The target is an N-acetyltransferase domain-containing protein from Pseudonocardiaceae.

Target sequence: MKPLRIRLMRHEDIDDWIRLYADEAVQRNNSHDAALIPAEDLRAMNEQWLDSQWHERLMYRVDTGKGELVGFTRLSLIDWRSQTCDMGIMLLPRHRRRLGLLAAFAMYDYIYDTLNLRVVLHQVMSGVEMMLAGDRVRSLAQATSPDHCYVTGEFRTCYWWAQTKADHEAVRQRNTERGARVRQRLGREA

Starting minibinder sequence: MKTKEERKKEVLEWLIDYFPDAQDRYGDFVPKEDDSDFKKLEIFLEQLKFFNPELYKEVMEYL

A model of the two together, with the target as the first chain:
């Protein structure tokens, strides 16, 4: 059984998308102004996005292997000629810490290996949970813009960095080596 | 002979080492630094179950 199932989002998924998008924790990490958008406008936006898939945006639904909703991911600002995109991930709070890393890795595998894109551009705003986790995220930034955007009552700094296919391959190689180390330690405890 | 609590502490240390560098990861997807050891282990085991199910089985047999 695969641990996650990822498929293109369909029109019947829009209600679940809107419900997740209304979650306060999700909003603090993913949007500039989502709390102010009426549900009927969000529905219209999603309908338009789903009607125009494969151009500059792809929308995906993520479930567990048993079919329980985990969340949604998207590729946006896809430039097929330059082979670049942005990637967004929006997960139910219950699943975020359990399955978020796996969902992100599955999307990177898909982006680099299946869609044959070369670069994912990341954008992160100050004040989100990731930036509060420490200096490591800030050290990734290749560009910084102070007071770039207004989100939930304050102006926030934005940070950008590019992730390449080679960067992702290096992480996969390290994960393989780390798995072998755990197995070696287990063998010593026999 | 190791106690169950000693084995859990060892596994937690191994799994902290196992998961990918934060370079291309959001901190929101990993245990927080101020989570208890029990909470961290719970989260890492659930992630391992989905990320590497064969290794998960081996770890659970050790615990």
């Amino acid at each position: 059984m695969k641990p996650l199932r990822i498929r293109l989002m369909r029109h019947e998924d829009i209600d679940d998308w809107i419900r997740l998008y209304a979650d306060e924790a999700v909003q603090r990490n993913n949007s500039h102004d989502a709390a102010l958008i009426p549900a009927e406008d969000l529905r219209a936006m999603n309908e338009q996005w789903l009607d125009s898939q494969w151009h500059e945006r792809l929308m995906y639904r993520v479930d567990t292997g048993k079919g329980e909703l985990v969340g949604f991911t998207r590729l946006s600002l896809i430039d097929w000629r330059s082979q670049t995109c942005d990637m967004g991930i929006m997960l139910l709070p219950r699943h975020r810490r359990r399955l978020g890393l796996l969902a992100a890795f599955a999307m990177y595998d898909y982006i680099y290996d299946t869609l044959n894109l070369r670069v994912v551009l990341h954008q992160v705003m100050s004040g989100v949970e990731m930036m509060l986790a420490g200096d490591r995220v800030r050290s990734l930034a290749q560009a910084t813009s102070p007071d770039h955007c207004y989100v939930t009552g304050e102006f926030r700094t934005c940070y950008w960095w590019a992730q390449t296919k080679a960067d992702h391959e290096a992480v996969r190689q390290r994960n393989t080596e780390r798995g072998a180390r755990v197995r070696q330690r287990l063998g010593r405890e026999a | 002979m190791k106690t169950k609590e000693e084995r859990k502490k060892e596994v937690l240390e191994w799994l902290i080492d196992y998961f990918p560098d934060a370079q291309d990861r959001y901190g929101d997807f990993v245990p927080k630094e101020d989570d208890s050891d029990f909470k961290k282990l719970e989260i890492f085991l659930e992630q391992l179950k989905f990320f590497n199910p064969e290794l998960y089985k081996e770890v659970m047999e050790y615990l």

No binding was measured, and every structure and outcome described here is a computational prediction.

Does predicted binding go up, go down or stay flat in the E58P variant? It goes up. Glu58, in the binder's third helix, forms a salt bridge with target Arg183, whereas proline rests against target Leu186. Binder Tyr18 also gains a backbone hydrogen bond to target Asn175. The nonpolar contact or proline's constraint on the backbone may outweigh the lost charge pair. This variant becomes the working design.

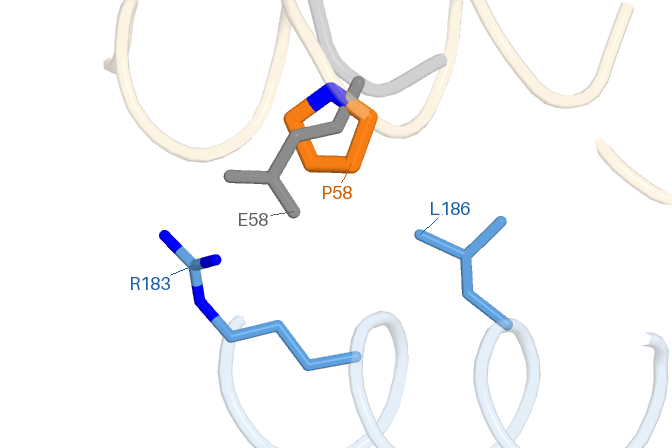
E58P near target Arg183 and Leu186, with the old side chain in gray, the new one in orange and target residues in blue. The close-ups each come from a single predicted structure, whose polar contacts are dashed; only those that persist from model to model count as bonds in the text.

Is P58V expected to raise, lower or preserve binding? It lowers it sharply, so Pro58 stays. Valine still meets target Leu186, although binder Tyr18 loses its bond to target Asn175. Touching the leucine is evidently not enough, and proline's ring shape or backbone geometry may be what counts.

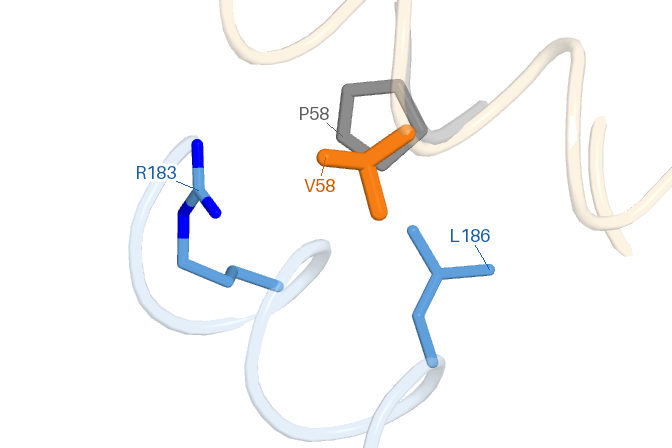
P58V beside target Arg183 and Leu186.

Would the variant with K39E and E46Q be predicted to bind better or worse than the working design? Worse, and neither mutation is kept. In the binder's second helix, position 39 has no lasting target contact before or after. Glu46 lies against target Arg98, while glutamine only grazes that area. Removing a negative charge beside an arginine may hurt, even though binder Glu42 picks up a salt bridge to it, but the two mutations' effects cannot be separated.

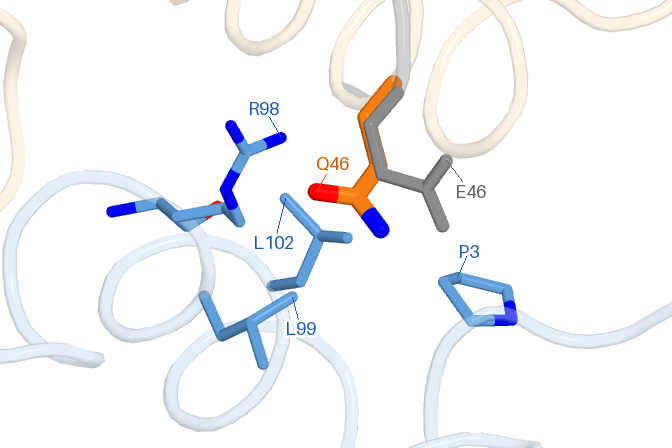
E46Q near target Pro3, Arg98, Leu99 and Leu102, with the old binder laid onto the new pose.

Up, down or flat: where does Y62Q send modelled binding? Far down, so the tyrosine stays. Tyr62, in the binder's third helix, covers target Leu186 and Glu189, but glutamine reaches only the leucine. The salt bridge to target Glu189 also passes from binder Lys2 to Arg7. A broad aromatic ring probably fits this surface better than a flexible amide.

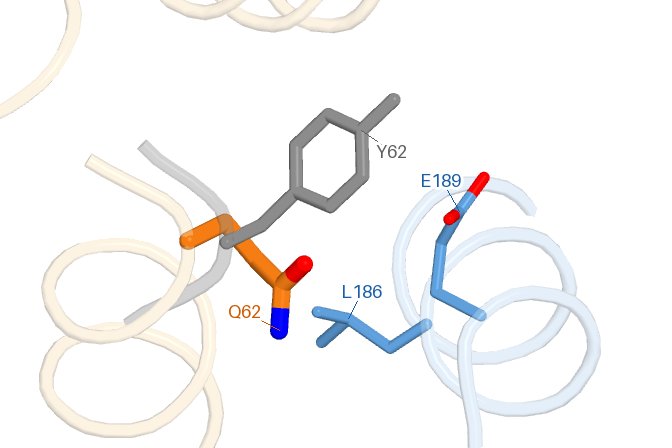
Y62Q with target Leu186 and Glu189.

Do R25N and D28N together raise, lower or preserve predicted binding? They lower it and are dropped. In the binder's first helix, Arg25 contacts target Gln163, while Asn25 merely brushes target Leu132. In the following loop, Asn28 gains hydrogen bonds to target Asn29 and the backbone of Glu129 and Met130, but lacks Asp28's salt bridge to target Arg96. The new bonds apparently fail to repay the losses, though either mutation could be responsible.

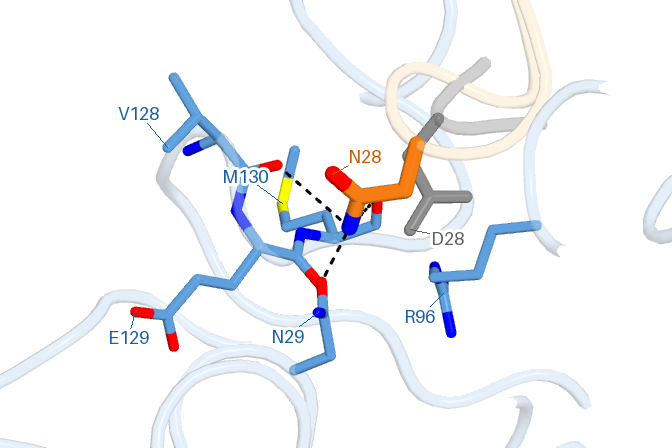
D28N among target Asn29, Arg96, Glu129 and Met130.

Is the F51V variant expected to bind better or worse than the working design? Far worse, and it is set aside. Phe51, in the binder's second helix, sits against target Phe105, whereas valine makes only glancing contact with target Leu101. Binder Tyr26 also loses its contacts with target Ala104 and Tyr108. Valine is probably too short to replace the ring in this hydrophobic patch.

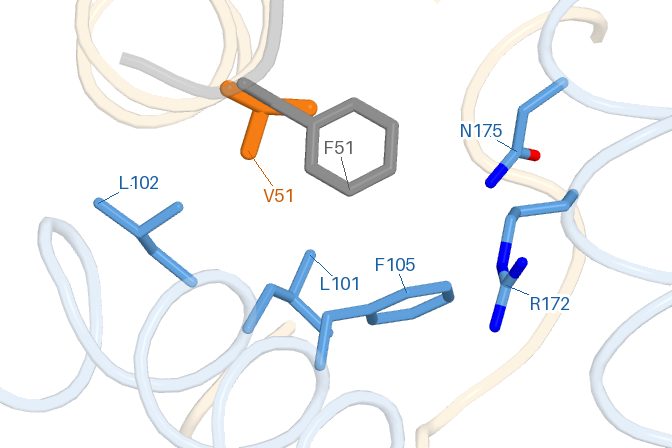
F51V near target Leu101, Leu102 and Phe105.

Does V59F move computed binding up or down, or leave it flat? Steeply down, so Val59 remains. This valine in the binder's third helix hardly reaches target Val182 and Leu186, and phenylalanine engages both. That gain does not explain the result. The bulky ring may disturb the fit elsewhere, since binder Phe19 and Phe50 lose contact with target Leu101 and Leu99, respectively.

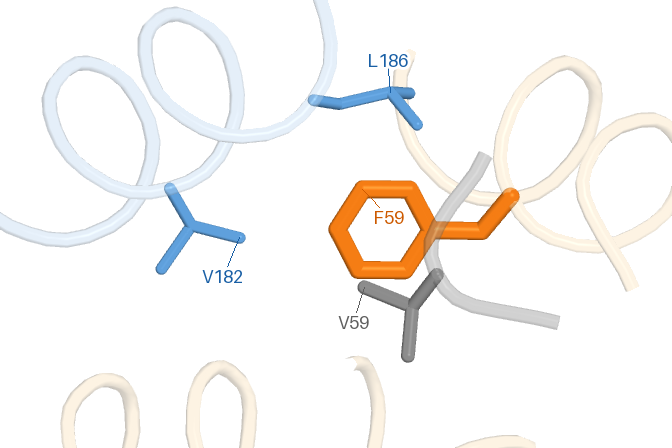
V59F beside target Val182 and Leu186.

Does F29I raise, lower or preserve modelled binding? It lowers it and is not kept. From the binder's loop, Phe29 nestles among target Ile89, Leu91, Arg96, Gly100 and Leu101. Isoleucine retains only Arg96, and the binder shifts on the target. The ring seems to anchor the loop in a largely nonpolar pocket that a smaller, branched side chain cannot fill.

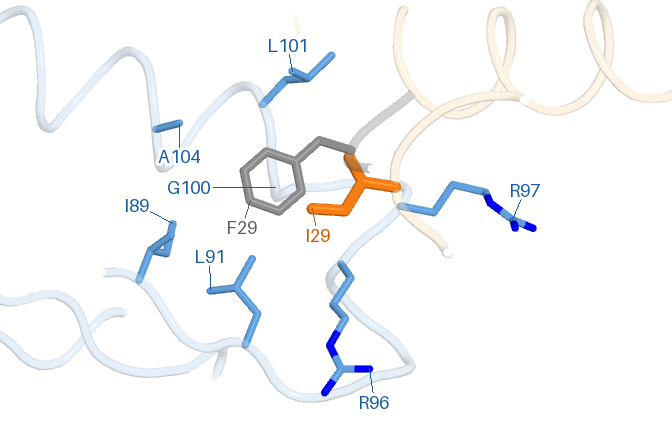
F29I among target Ile89, Leu91, Arg96, Gly100 and Leu101.

Would Y18T give better or worse predicted binding than the working design? Much worse, so Tyr18 stays. In the binder's first helix, this tyrosine lies along target Asn175, Arg178 and Gly179. Threonine instead meets target Arg178 and Val182, its backbone hydrogen bond moves from Asn175 to Arg178, and the pose changes. Glycine leaves room on a helix surface, and a large ring plausibly seats the binder by filling it.

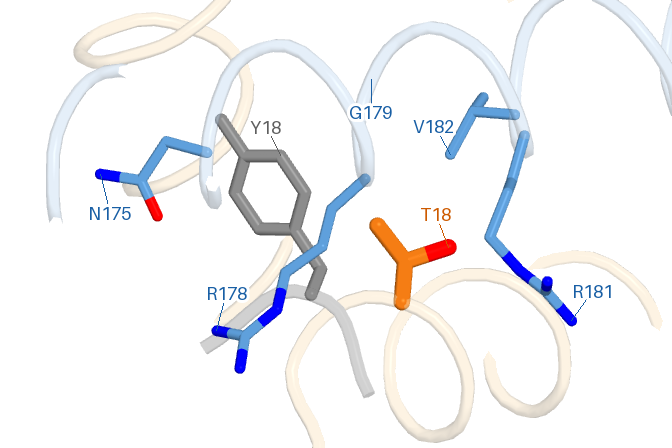
Y18T near target Asn175, Arg178, Gly179 and Val182.

Is expected binding up, down or flat with W14E? Down by a wide margin, and the mutation is discarded. Trp14, in the binder's first helix, spans target Val182, Arg185 and Leu186. Glutamate keeps the first two and adds a salt bridge to the arginine, but both it and binder Pro58 lose touch with the leucine. A charge pair seems a poor substitute for tryptophan's wide nonpolar face.

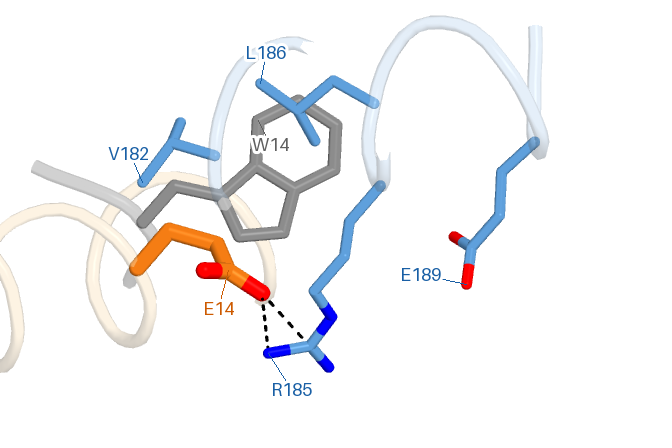
W14E with target Val182, Arg185, Leu186 and Glu189.

Are D21N and F51Y together predicted to raise, lower or preserve binding? They lower it, leaving the working design unchanged. Asp21, in the binder's first helix, touches target Val171 and forms salt bridges with Arg174 and Arg178, while neutral asparagine only skims target Arg136. Binder Tyr51 keeps the contact with target Phe105 and adds a hydrogen bond to Asn175. The lost salt bridges are a plausible cost, but the added hydroxyl could also contribute.

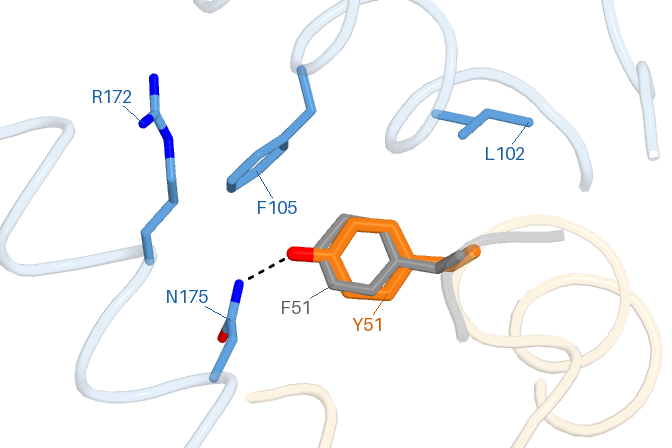
F51Y near target Leu102, Phe105, Arg172 and Asn175.

Would pairing E46A with F51Y make modelled binding better or worse? Worse, and the pair is dropped. Binder Ala46 still touches target Arg98 but has no charge to complement it. Binder Tyr51 hydrogen bonds to target Asn175, this time giving up Phe105. Both variants containing Tyr51 fall behind, which casts suspicion on the hydroxyl, although neither tests it alone.

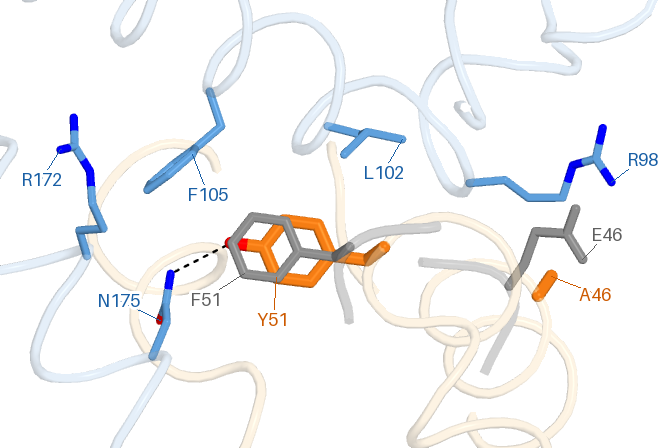
F51Y and E46A with target Arg98, Leu102, Phe105 and Asn175.

Up, down or flat: how does F51H affect predicted binding? Far down, so Phe51 is retained. Histidine keeps the contact with target Phe105 and adds Leu101, so its own contacts do not account for the drop. Together with the valine and tyrosine variants, this suggests that the site prefers a side chain that is both large and nonpolar.

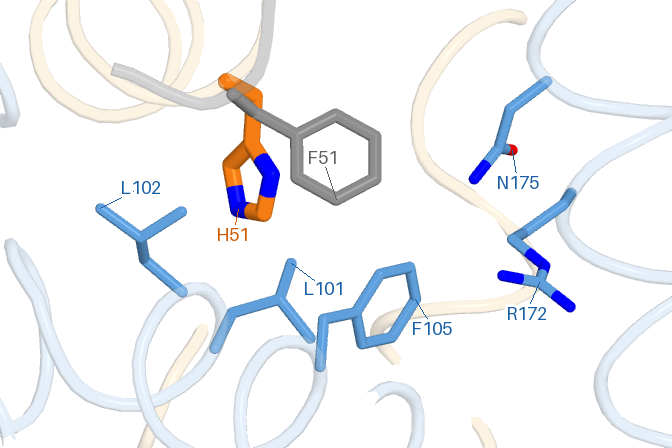
F51H beside target Leu101, Leu102 and Phe105.

Do D21E and Q23F raise, lower or preserve computed binding? They lower it, and neither is carried forward. In the binder's first helix, Glu21 contacts target Arg136 instead of pairing with Arg174 and Arg178. Phe23 trades a backbone hydrogen bond to target Arg136 for contact with Leu101 and Phe105, while binder Tyr26 loses target Ala104 and Tyr108. Aspartate's length may matter as well as its charge, or the new ring may crowd the loop.

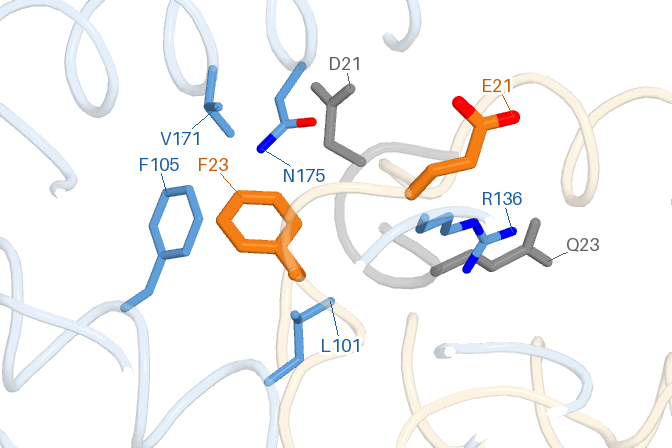
Q23F and D21E near target Leu101, Phe105 and Arg136, with the old binder laid onto the new pose.

Is the variant with F19L and V30S expected to bind better or worse than the working design? Worse, so it is passed over. Phe19, in the binder's first helix, leans on target Leu101, whereas leucine loses that contact and makes a backbone hydrogen bond to target Arg178. Binder loop position 30 scarcely meets target Arg97 either way. The missing ring is the more visible change, but serine's share is unknown.

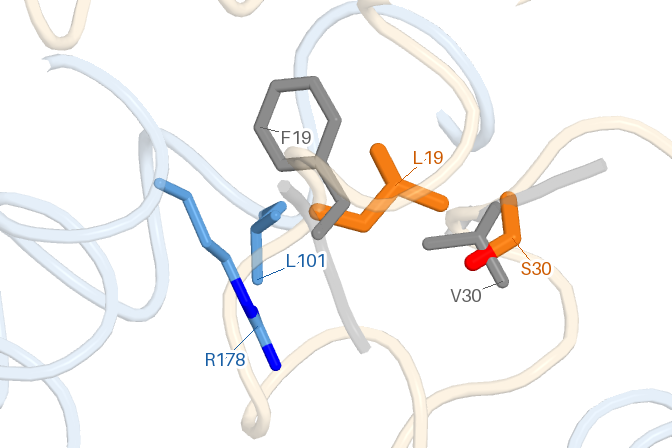
F19L and V30S with target Leu101 and Arg178.

Does predicted binding go up, go down or stay flat with F50L and L55G? It goes far down, and both are rejected. In the working design, Phe50 in the second helix contacts target Pro3 and Leu99, and Leu55 in the third contacts target Val182 and Arg183. The variant cannot be placed reliably on the target, so its contacts are unknown. Both mutations remove nonpolar surface, and glycine may also loosen the helix.

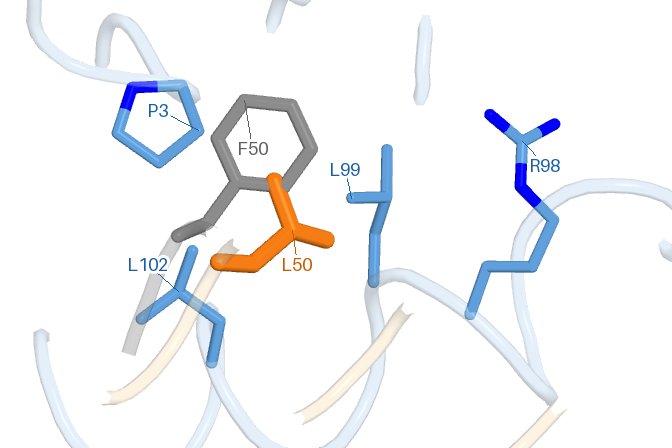
F50L near target Pro3, Arg98, Leu99 and Leu102.

Are P20E and E42D expected to raise, lower or preserve binding? They raise it, and both join the working design. In the binder's first helix, Pro20 simply rests against target Arg178, whereas glutamate forms a salt bridge with it. Position 42, in the second helix, has no stable target contact in either form. Binder Arg25 gains contacts with target Leu140 and Val171, while binder Tyr18 and Tyr26 lose their hydrogen bonds to target Asn175 and Tyr108, so those bonds appear dispensable. The new salt bridge is a likely contributor, but neither mutation is tested alone.

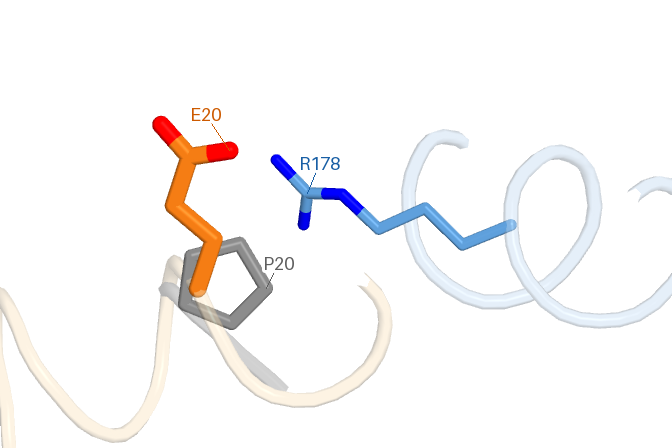
P20E beside target Arg178.

The best design overall carries P20E, E42D and E58P. It is predicted to bind far better than the starting design, with a confidently modelled interface.

Final sequence: MKTKEERKKEVLEWLIDYFEDAQDRYGDFVPKEDDSDFKKLDIFLEQLKFFNPELYKPVMEYL

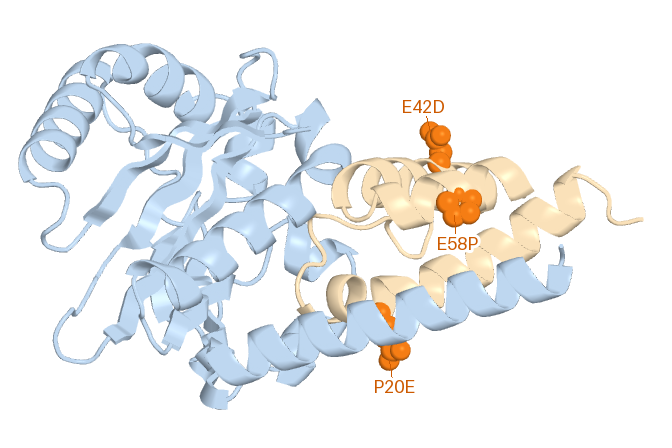
The whole final complex, with the target in pale blue, the binder in pale orange and side chains that differ from the start as orange spheres.

For this target, the predictions favor large aromatic side chains on the nonpolar patches. Binder Trp14, Tyr18 and Tyr62 line the target's helical stretch from Arg178 to Glu189, with proline the preferred residue tried at binder position 58. Binder Phe29 fills the pocket by target Ile89 and Gly100, and binder Phe51 meets target Leu101, Leu102 and Phe105. Paired mutations give less direct support for keeping binder Phe19, Phe50 and Leu55 bulky and hydrophobic.

Around these patches, the predictions favor acidic residues facing arginines, again on evidence from paired mutations. Binder Glu20 pairs with target Arg178, binder Asp21 with target Arg174 and Arg178, binder Asp28 with target Arg96, and binder Glu46 with target Arg98. The predictions disfavor shrinking the aromatic anchors or making them more polar, placing valine at binder position 58 or phenylalanine at 59, and giving up broad nonpolar contact for an extra hydrogen bond or salt bridge.